# Antibody mutations against a Methylobacterium DUF2188 protein

The target is a DUF2188 domain-containing protein from an unclassified Methylobacterium.

Target sequence: MARERFTVNPNGDKGWTVKKGGAVIANTATQEDGIDRAVTAAKKVENGGGKAQVLIKNREGKVRDERTYGDDPNPPKG

Starting antibody Fv, numbered sequentially along each chain: VH: EVQLQESGAELMKPGASVKISCKATGYIYEYDRIEWIKQRPGHSLEWIGEIDIQIGNAYYNEKVKGKVTFTADASSNTAYMQLSSLTSEDSAVYYCARKLGGRAYWGQGTTLTVSS VL: DIELTQSPATLSVTPGDSVSLSCRASQSISQVLHWYQQKSHESPRLLIKYADVLMSGIPSRFSGSGSGTDFTLSINSVETEDFGVYFCQQVSSYPLTFGGGTKLDIK

All structures, and all gains or losses in binding, are computed rather than measured.

## Step 1: heavy-chain L100K; light-chain S30D, V91T, S92Y

Heavy-chain L to K at position 100, with light-chain S to D at position 30, V to T at 91 and S to Y at 92, is expected to reduce affinity sharply. In the starting design, light-chain V91 and S92 in CDR-L3 hydrogen-bond to the backbone of target A29, and S92 also to that of N27. A bulky tyrosine might crowd this close fit, but the variant has no reliable placement and the cause is uncertain. The starting design remains the template.

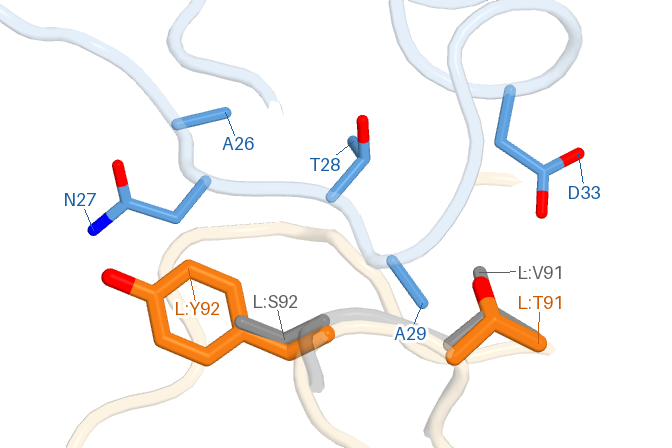
Light-chain S92Y and V91T overlaid on the earlier pose near target N27, A29 and D33, with old side chains gray, new ones orange and target residues blue. Throughout, dashed lines are the polar contacts of just the one model drawn; only those that persist from model to model count as bonds in the text.

## Step 2: light-chain V53T, V91T

Light-chain V to T at positions 53 and 91 is expected to enhance affinity. Threonine keeps valine's branched shape and adds a hydroxyl. In CDR-L2, T53 still rests against target T40 and now hydrogen-bonds to K44. T91 keeps the backbone bond to target A29 and hydrogen-bonds to D33, which valine only pressed against. Either may help, and both enter the template.

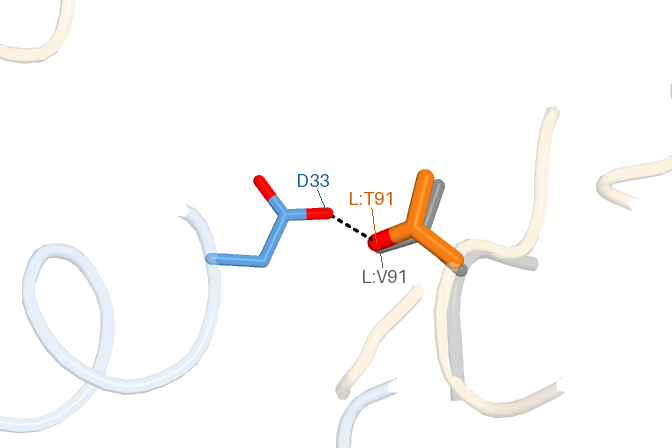
Light-chain V91T beside target D33.

## Step 3: light-chain D52L, Y94R

A large drop in affinity is expected from light-chain D to L at position 52 with Y to R at 94. D52 forms a salt bridge with target K44, which leucine cannot do, while Y94 lies against target A29 and T30. The variant cannot be placed with confidence, so the two effects stay unresolved. Neither mutation is kept.

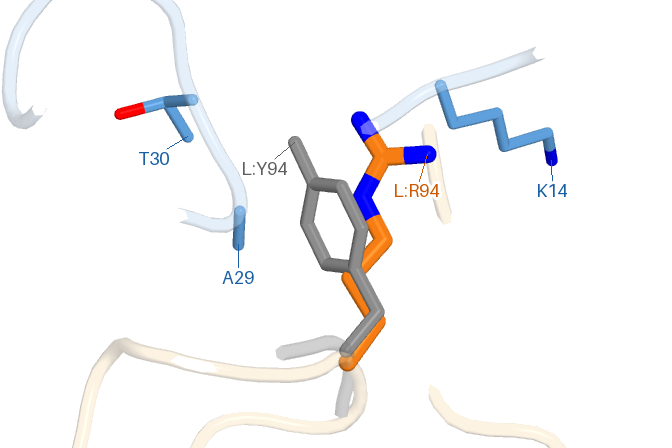
Light-chain Y94R overlaid on the earlier pose near target K14, A29 and T30.

## Step 4: heavy-chain R33E

Heavy-chain R to E at position 33 is expected to reduce affinity greatly. This CDR-H1 arginine lies against target T30 and forms a salt bridge with E32. No dependable pose emerges for the variant, plausibly because reversing the charge turns attraction into repulsion. The arginine stays.

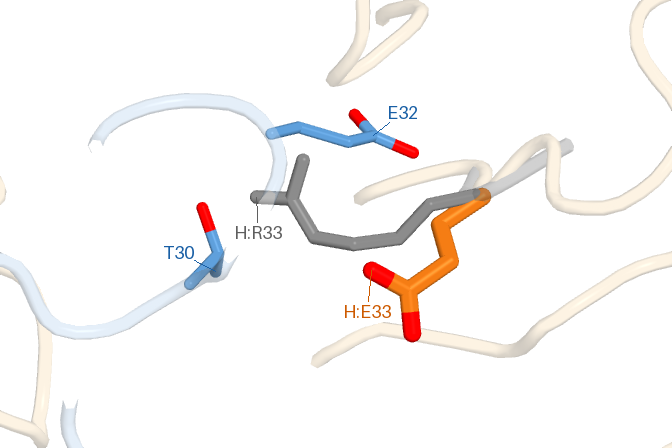
Heavy-chain R33E overlaid on the earlier pose near target T30 and E32.

## Step 5: heavy-chain G102A, light-chain Q31E

Combining heavy-chain G to A at position 102 with light-chain Q to E at 31 is expected to reduce affinity substantially. Light-chain E31 replaces a hydrogen bond to target R37 with a salt bridge, and heavy-chain A102, like the glycine, only grazes target D36. Elsewhere, heavy-chain R33 loses packing against target T30 and E32, and heavy-chain Y59 against K14. Those losses may outweigh the new charge pair. The template stands.

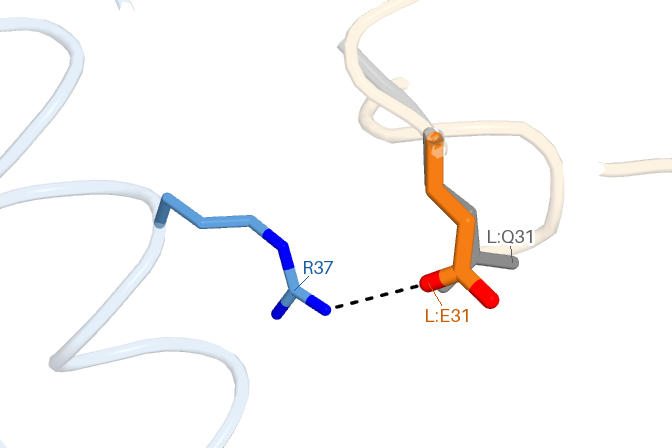
Light-chain Q31E beside target R37.

## Step 6: heavy-chain Y29N

Heavy-chain Y to N at position 29 is expected to leave affinity about unchanged. Neither residue touches the target consistently, and a little packing lost elsewhere, at target A26 and E32, seems to matter little. The mutation is not adopted.

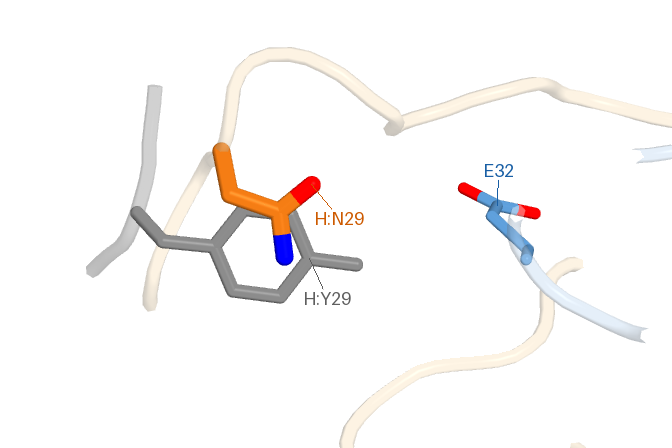
Heavy-chain Y29N near target E32.

## Step 7: light-chain S30V, T53A

With light-chain S to V at position 30 and T to A at 53, affinity is expected to fall steeply. S30 rests on target A26, whereas valine only brushes I25. Alanine at 53 loses the hydrogen bond to target K44 and scarcely reaches T40. Both sites lose contact, so either could be responsible, and neither change is kept.

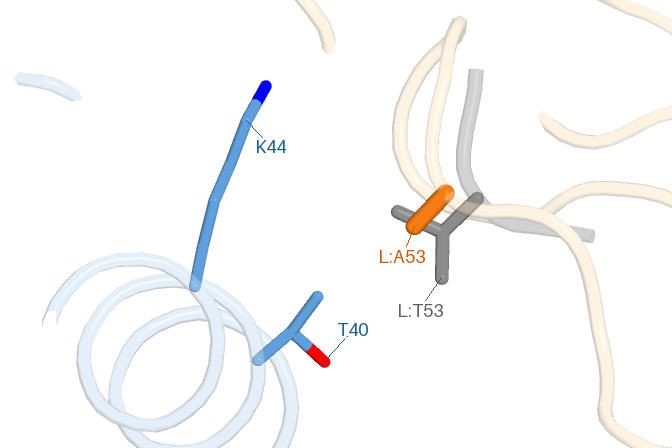
Light-chain T53A near target T40 and K44.

## Step 8: light-chain Y50D

Light-chain Y to D at position 50 is expected to reduce affinity severely. The tyrosine lies across target helix residues D36, R37 and T40, hydrogen-bonding to D36 and the backbone of D33. Aspartate gives up these contacts and puts a negative charge near D36. Lost packing and repulsion probably both contribute. Y50 stays.

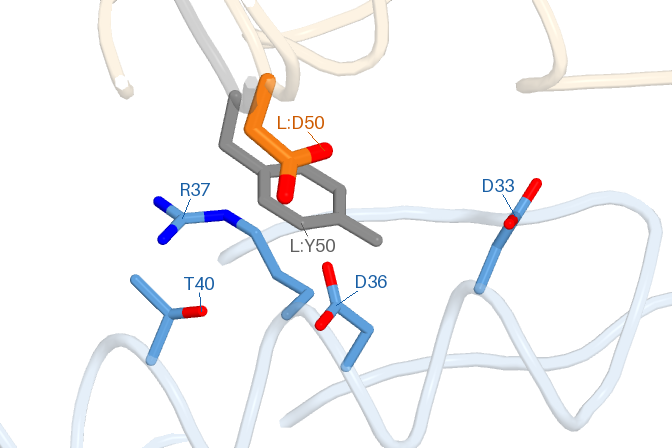
Light-chain Y50D near target D33, D36, R37 and T40.

## Step 9: light-chain Q31D

Light-chain Q to D at position 31 is expected to enhance affinity. In CDR-L1, the hydrogen bond to target R37 becomes a salt bridge, the likely source of the gain. Glutamate also made this bridge in step 5, so that setback may reflect its longer side chain or the accompanying heavy-chain mutation. D31 joins the template.

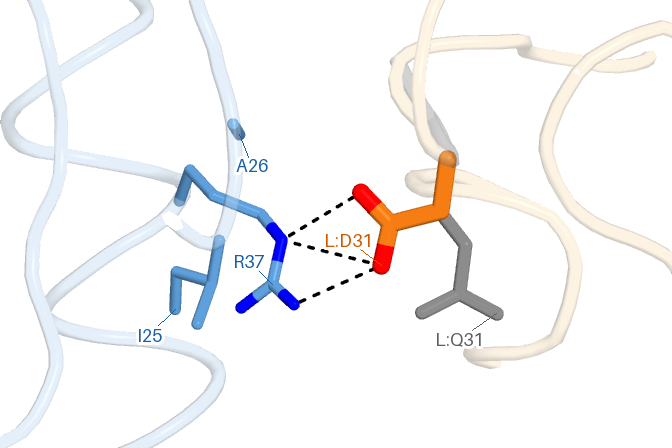
Light-chain Q31D with target I25, A26 and R37.

## Step 10: heavy-chain Y31N, D32S, I53L; light-chain S30H

Affinity is expected to rise with heavy-chain Y to N at position 31, D to S at 32 and I to L at 53, plus light-chain S to H at 30. The histidine covers target strand residues I25 and A26, where serine packed only against A26. Heavy-chain position 31 remains marginal to the interface, and 32 and 53 make no lasting contact. The wider packing is a plausible explanation, but it is not tested alone. All four mutations enter the template.

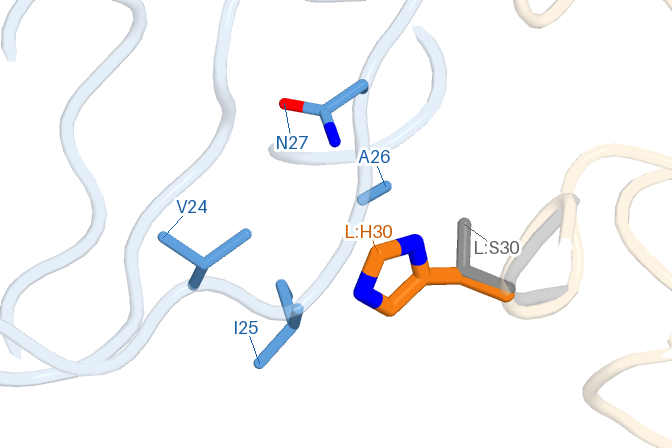
Light-chain S30H beside target V24, I25, A26 and N27.

## Step 11: heavy-chain D52V, I55A

Heavy-chain D to V at position 52 with I to A at 55 is expected to preserve affinity. Neither CDR-H2 position engages the target steadily, before or after. Heavy-chain Y29 gains a hydrogen bond to target E32 without evident benefit, and the template is unchanged.

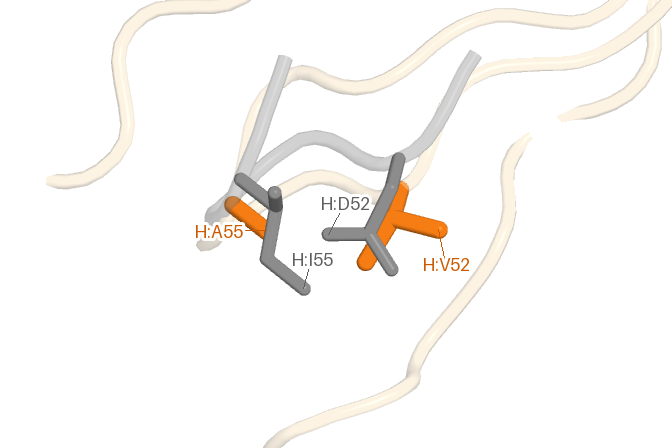
Heavy-chain D52V and I55A, with no target residue close enough to draw.

## Step 12: light-chain Y50D

On the current template, light-chain Y to D at position 50 is expected to reduce affinity by a wide margin. Aspartate retains packing against target R37, but again loses the tyrosine's hydrogen bonds and sits near the like-charged D36. The intervening mutations apparently cannot compensate, so Y50 remains.

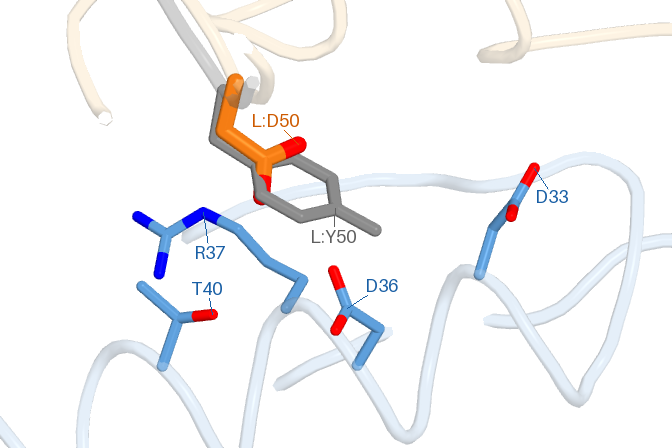
Light-chain Y50D with target D33, D36, R37 and T40.

## Step 13: heavy-chain D52V, N57D

Little change in affinity is expected from heavy-chain D to V at position 52 with N to D at 57. Neither site makes persistent target contact, which may explain the tolerance. The bond from heavy-chain Y29 to target E32 reappears, but the pair is not carried forward.

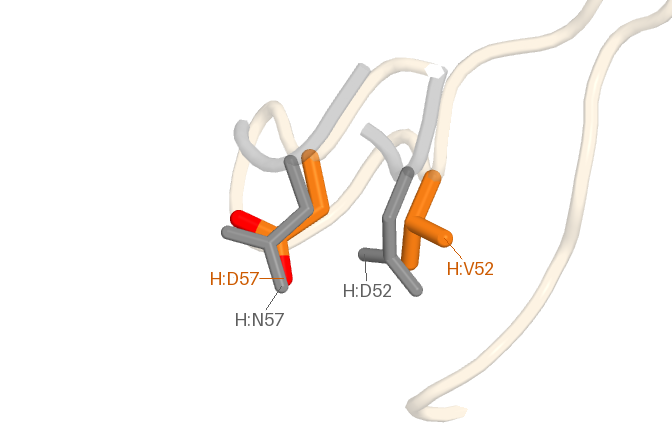
Heavy-chain D52V and N57D, with no target residue near enough to show.

## Step 14: heavy-chain K99N, light-chain L96F

Heavy-chain K to N at position 99 with light-chain L to F at 96 is expected to reduce affinity markedly. In CDR-H3, asparagine loses the lysine's salt bridge with target D33. Phenylalanine presses against target A29, which leucine only skimmed, but the pose shifts and light-chain T91 loses its backbone bond to A29. Lost charge, added bulk or both could be responsible. Both mutations are dropped.

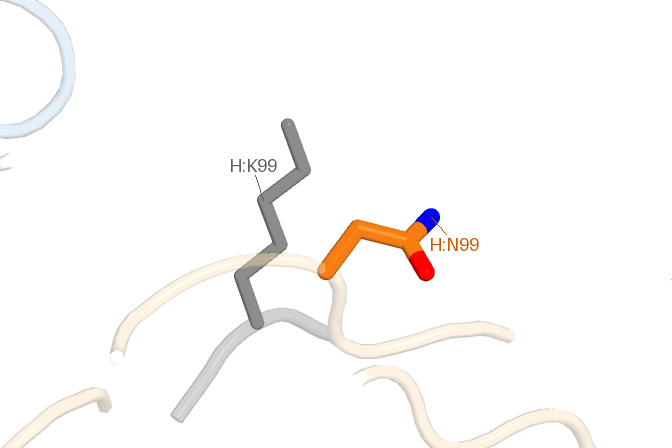
Heavy-chain K99N, with the old binder overlaid on the new pose and no target residue close enough to draw.

## Step 15: heavy-chain R33K, G102Y; light-chain Y50M, S92Q

Heavy-chain R to K at position 33 and G to Y at 102, with light-chain Y to M at 50 and S to Q at 92, are expected to reduce affinity considerably. Although still positive, heavy-chain K33 loses the salt bridge to target E32, while Y102 only grazes D36. Light-chain M50 keeps just the packing against target R37, and Q92 touches N27 without hydrogen-bonding to its backbone. These losses cannot be weighed separately, and the template stands.

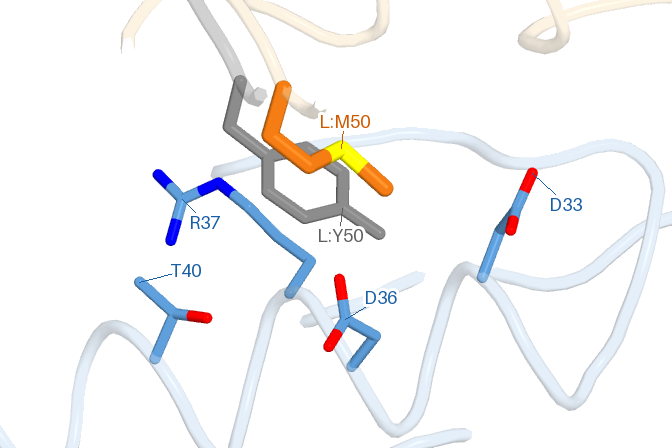
Light-chain Y50M near target D33, D36, R37 and T40.

## Step 16: heavy-chain G102N, light-chain H30I

Heavy-chain G to N at position 102 with light-chain H to I at 30 is expected to reduce affinity. Isoleucine covers target I25 and A26 as histidine does. Asparagine loses the glycine's faint contact with target D36, and heavy-chain Y59 no longer packs against K14. These modest changes do not clearly explain the decline. Neither mutation is kept.

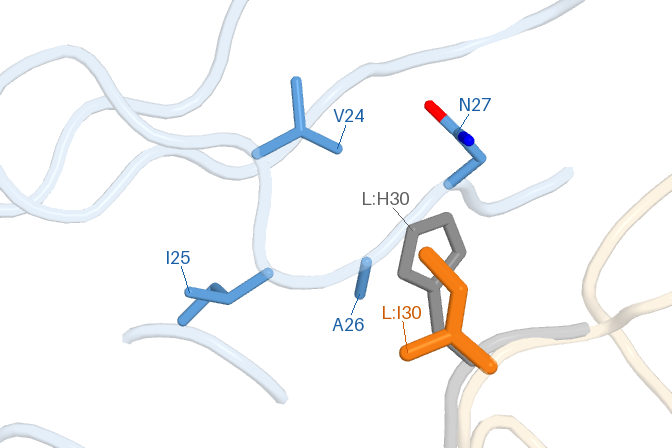
Light-chain H30I beside target V24, I25, A26 and N27.

## The resulting design

The best design is the template from step 10, which combines the mutations of steps 2, 9 and 10. Its interface is confidently modelled, and its predicted affinity is far higher than the starting design's.

Final sequence: VH: EVQLQESGAELMKPGASVKISCKATGYIYENSRIEWIKQRPGHSLEWIGEIDLQIGNAYYNEKVKGKVTFTADASSNTAYMQLSSLTSEDSAVYYCARKLGGRAYWGQGTTLTVSS VL: DIELTQSPATLSVTPGDSVSLSCRASQSIHDVLHWYQQKSHESPRLLIKYADTLMSGIPSRFSGSGSGTDFTLSINSVETEDFGVYFCQQTSSYPLTFGGGTKLDIK

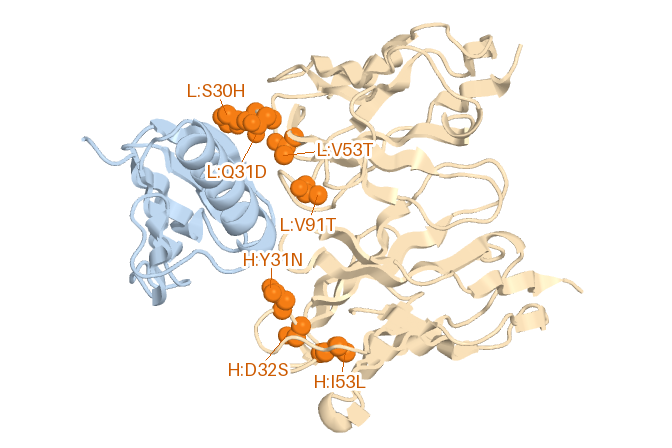
The final complex, with the target pale blue, the binder pale orange and side chains that differ from the start as orange spheres.

## What this target wants from a binder

The predictions favor matching the charges along the target's helix. Its acidic E32, D33 and D36 pair with heavy-chain R33, heavy-chain K99 and light-chain K49, respectively. Its basic R37 and K44 pair with light-chain D31 and D52. Single mutations support the choices at heavy-chain 33 and light-chain 31 most directly.

On the same helix, the models favor tyrosine at light-chain 50, which both packs and hydrogen-bonds, and threonines at light-chain 53 and 91, which bond to target K44 and D33. Along the adjoining strand and loop, light-chain H30 and V32 cover target I25, A26 and T28, while T91 and S92 hold the backbone around A29. Light-chain Y94 packs against target A29 and T30 and, with heavy-chain Y59, against K14.

The predictions argue against acidic residues at heavy-chain 33 or light-chain 50, where they face target acids. Larger residues at light-chain 92 and replacements for heavy-chain G102 also warrant caution: they appear only in poorer variants, though always alongside other mutations. The changes tried at heavy-chain 29, 52, 55 and 57 are tolerated but offer no predicted gain.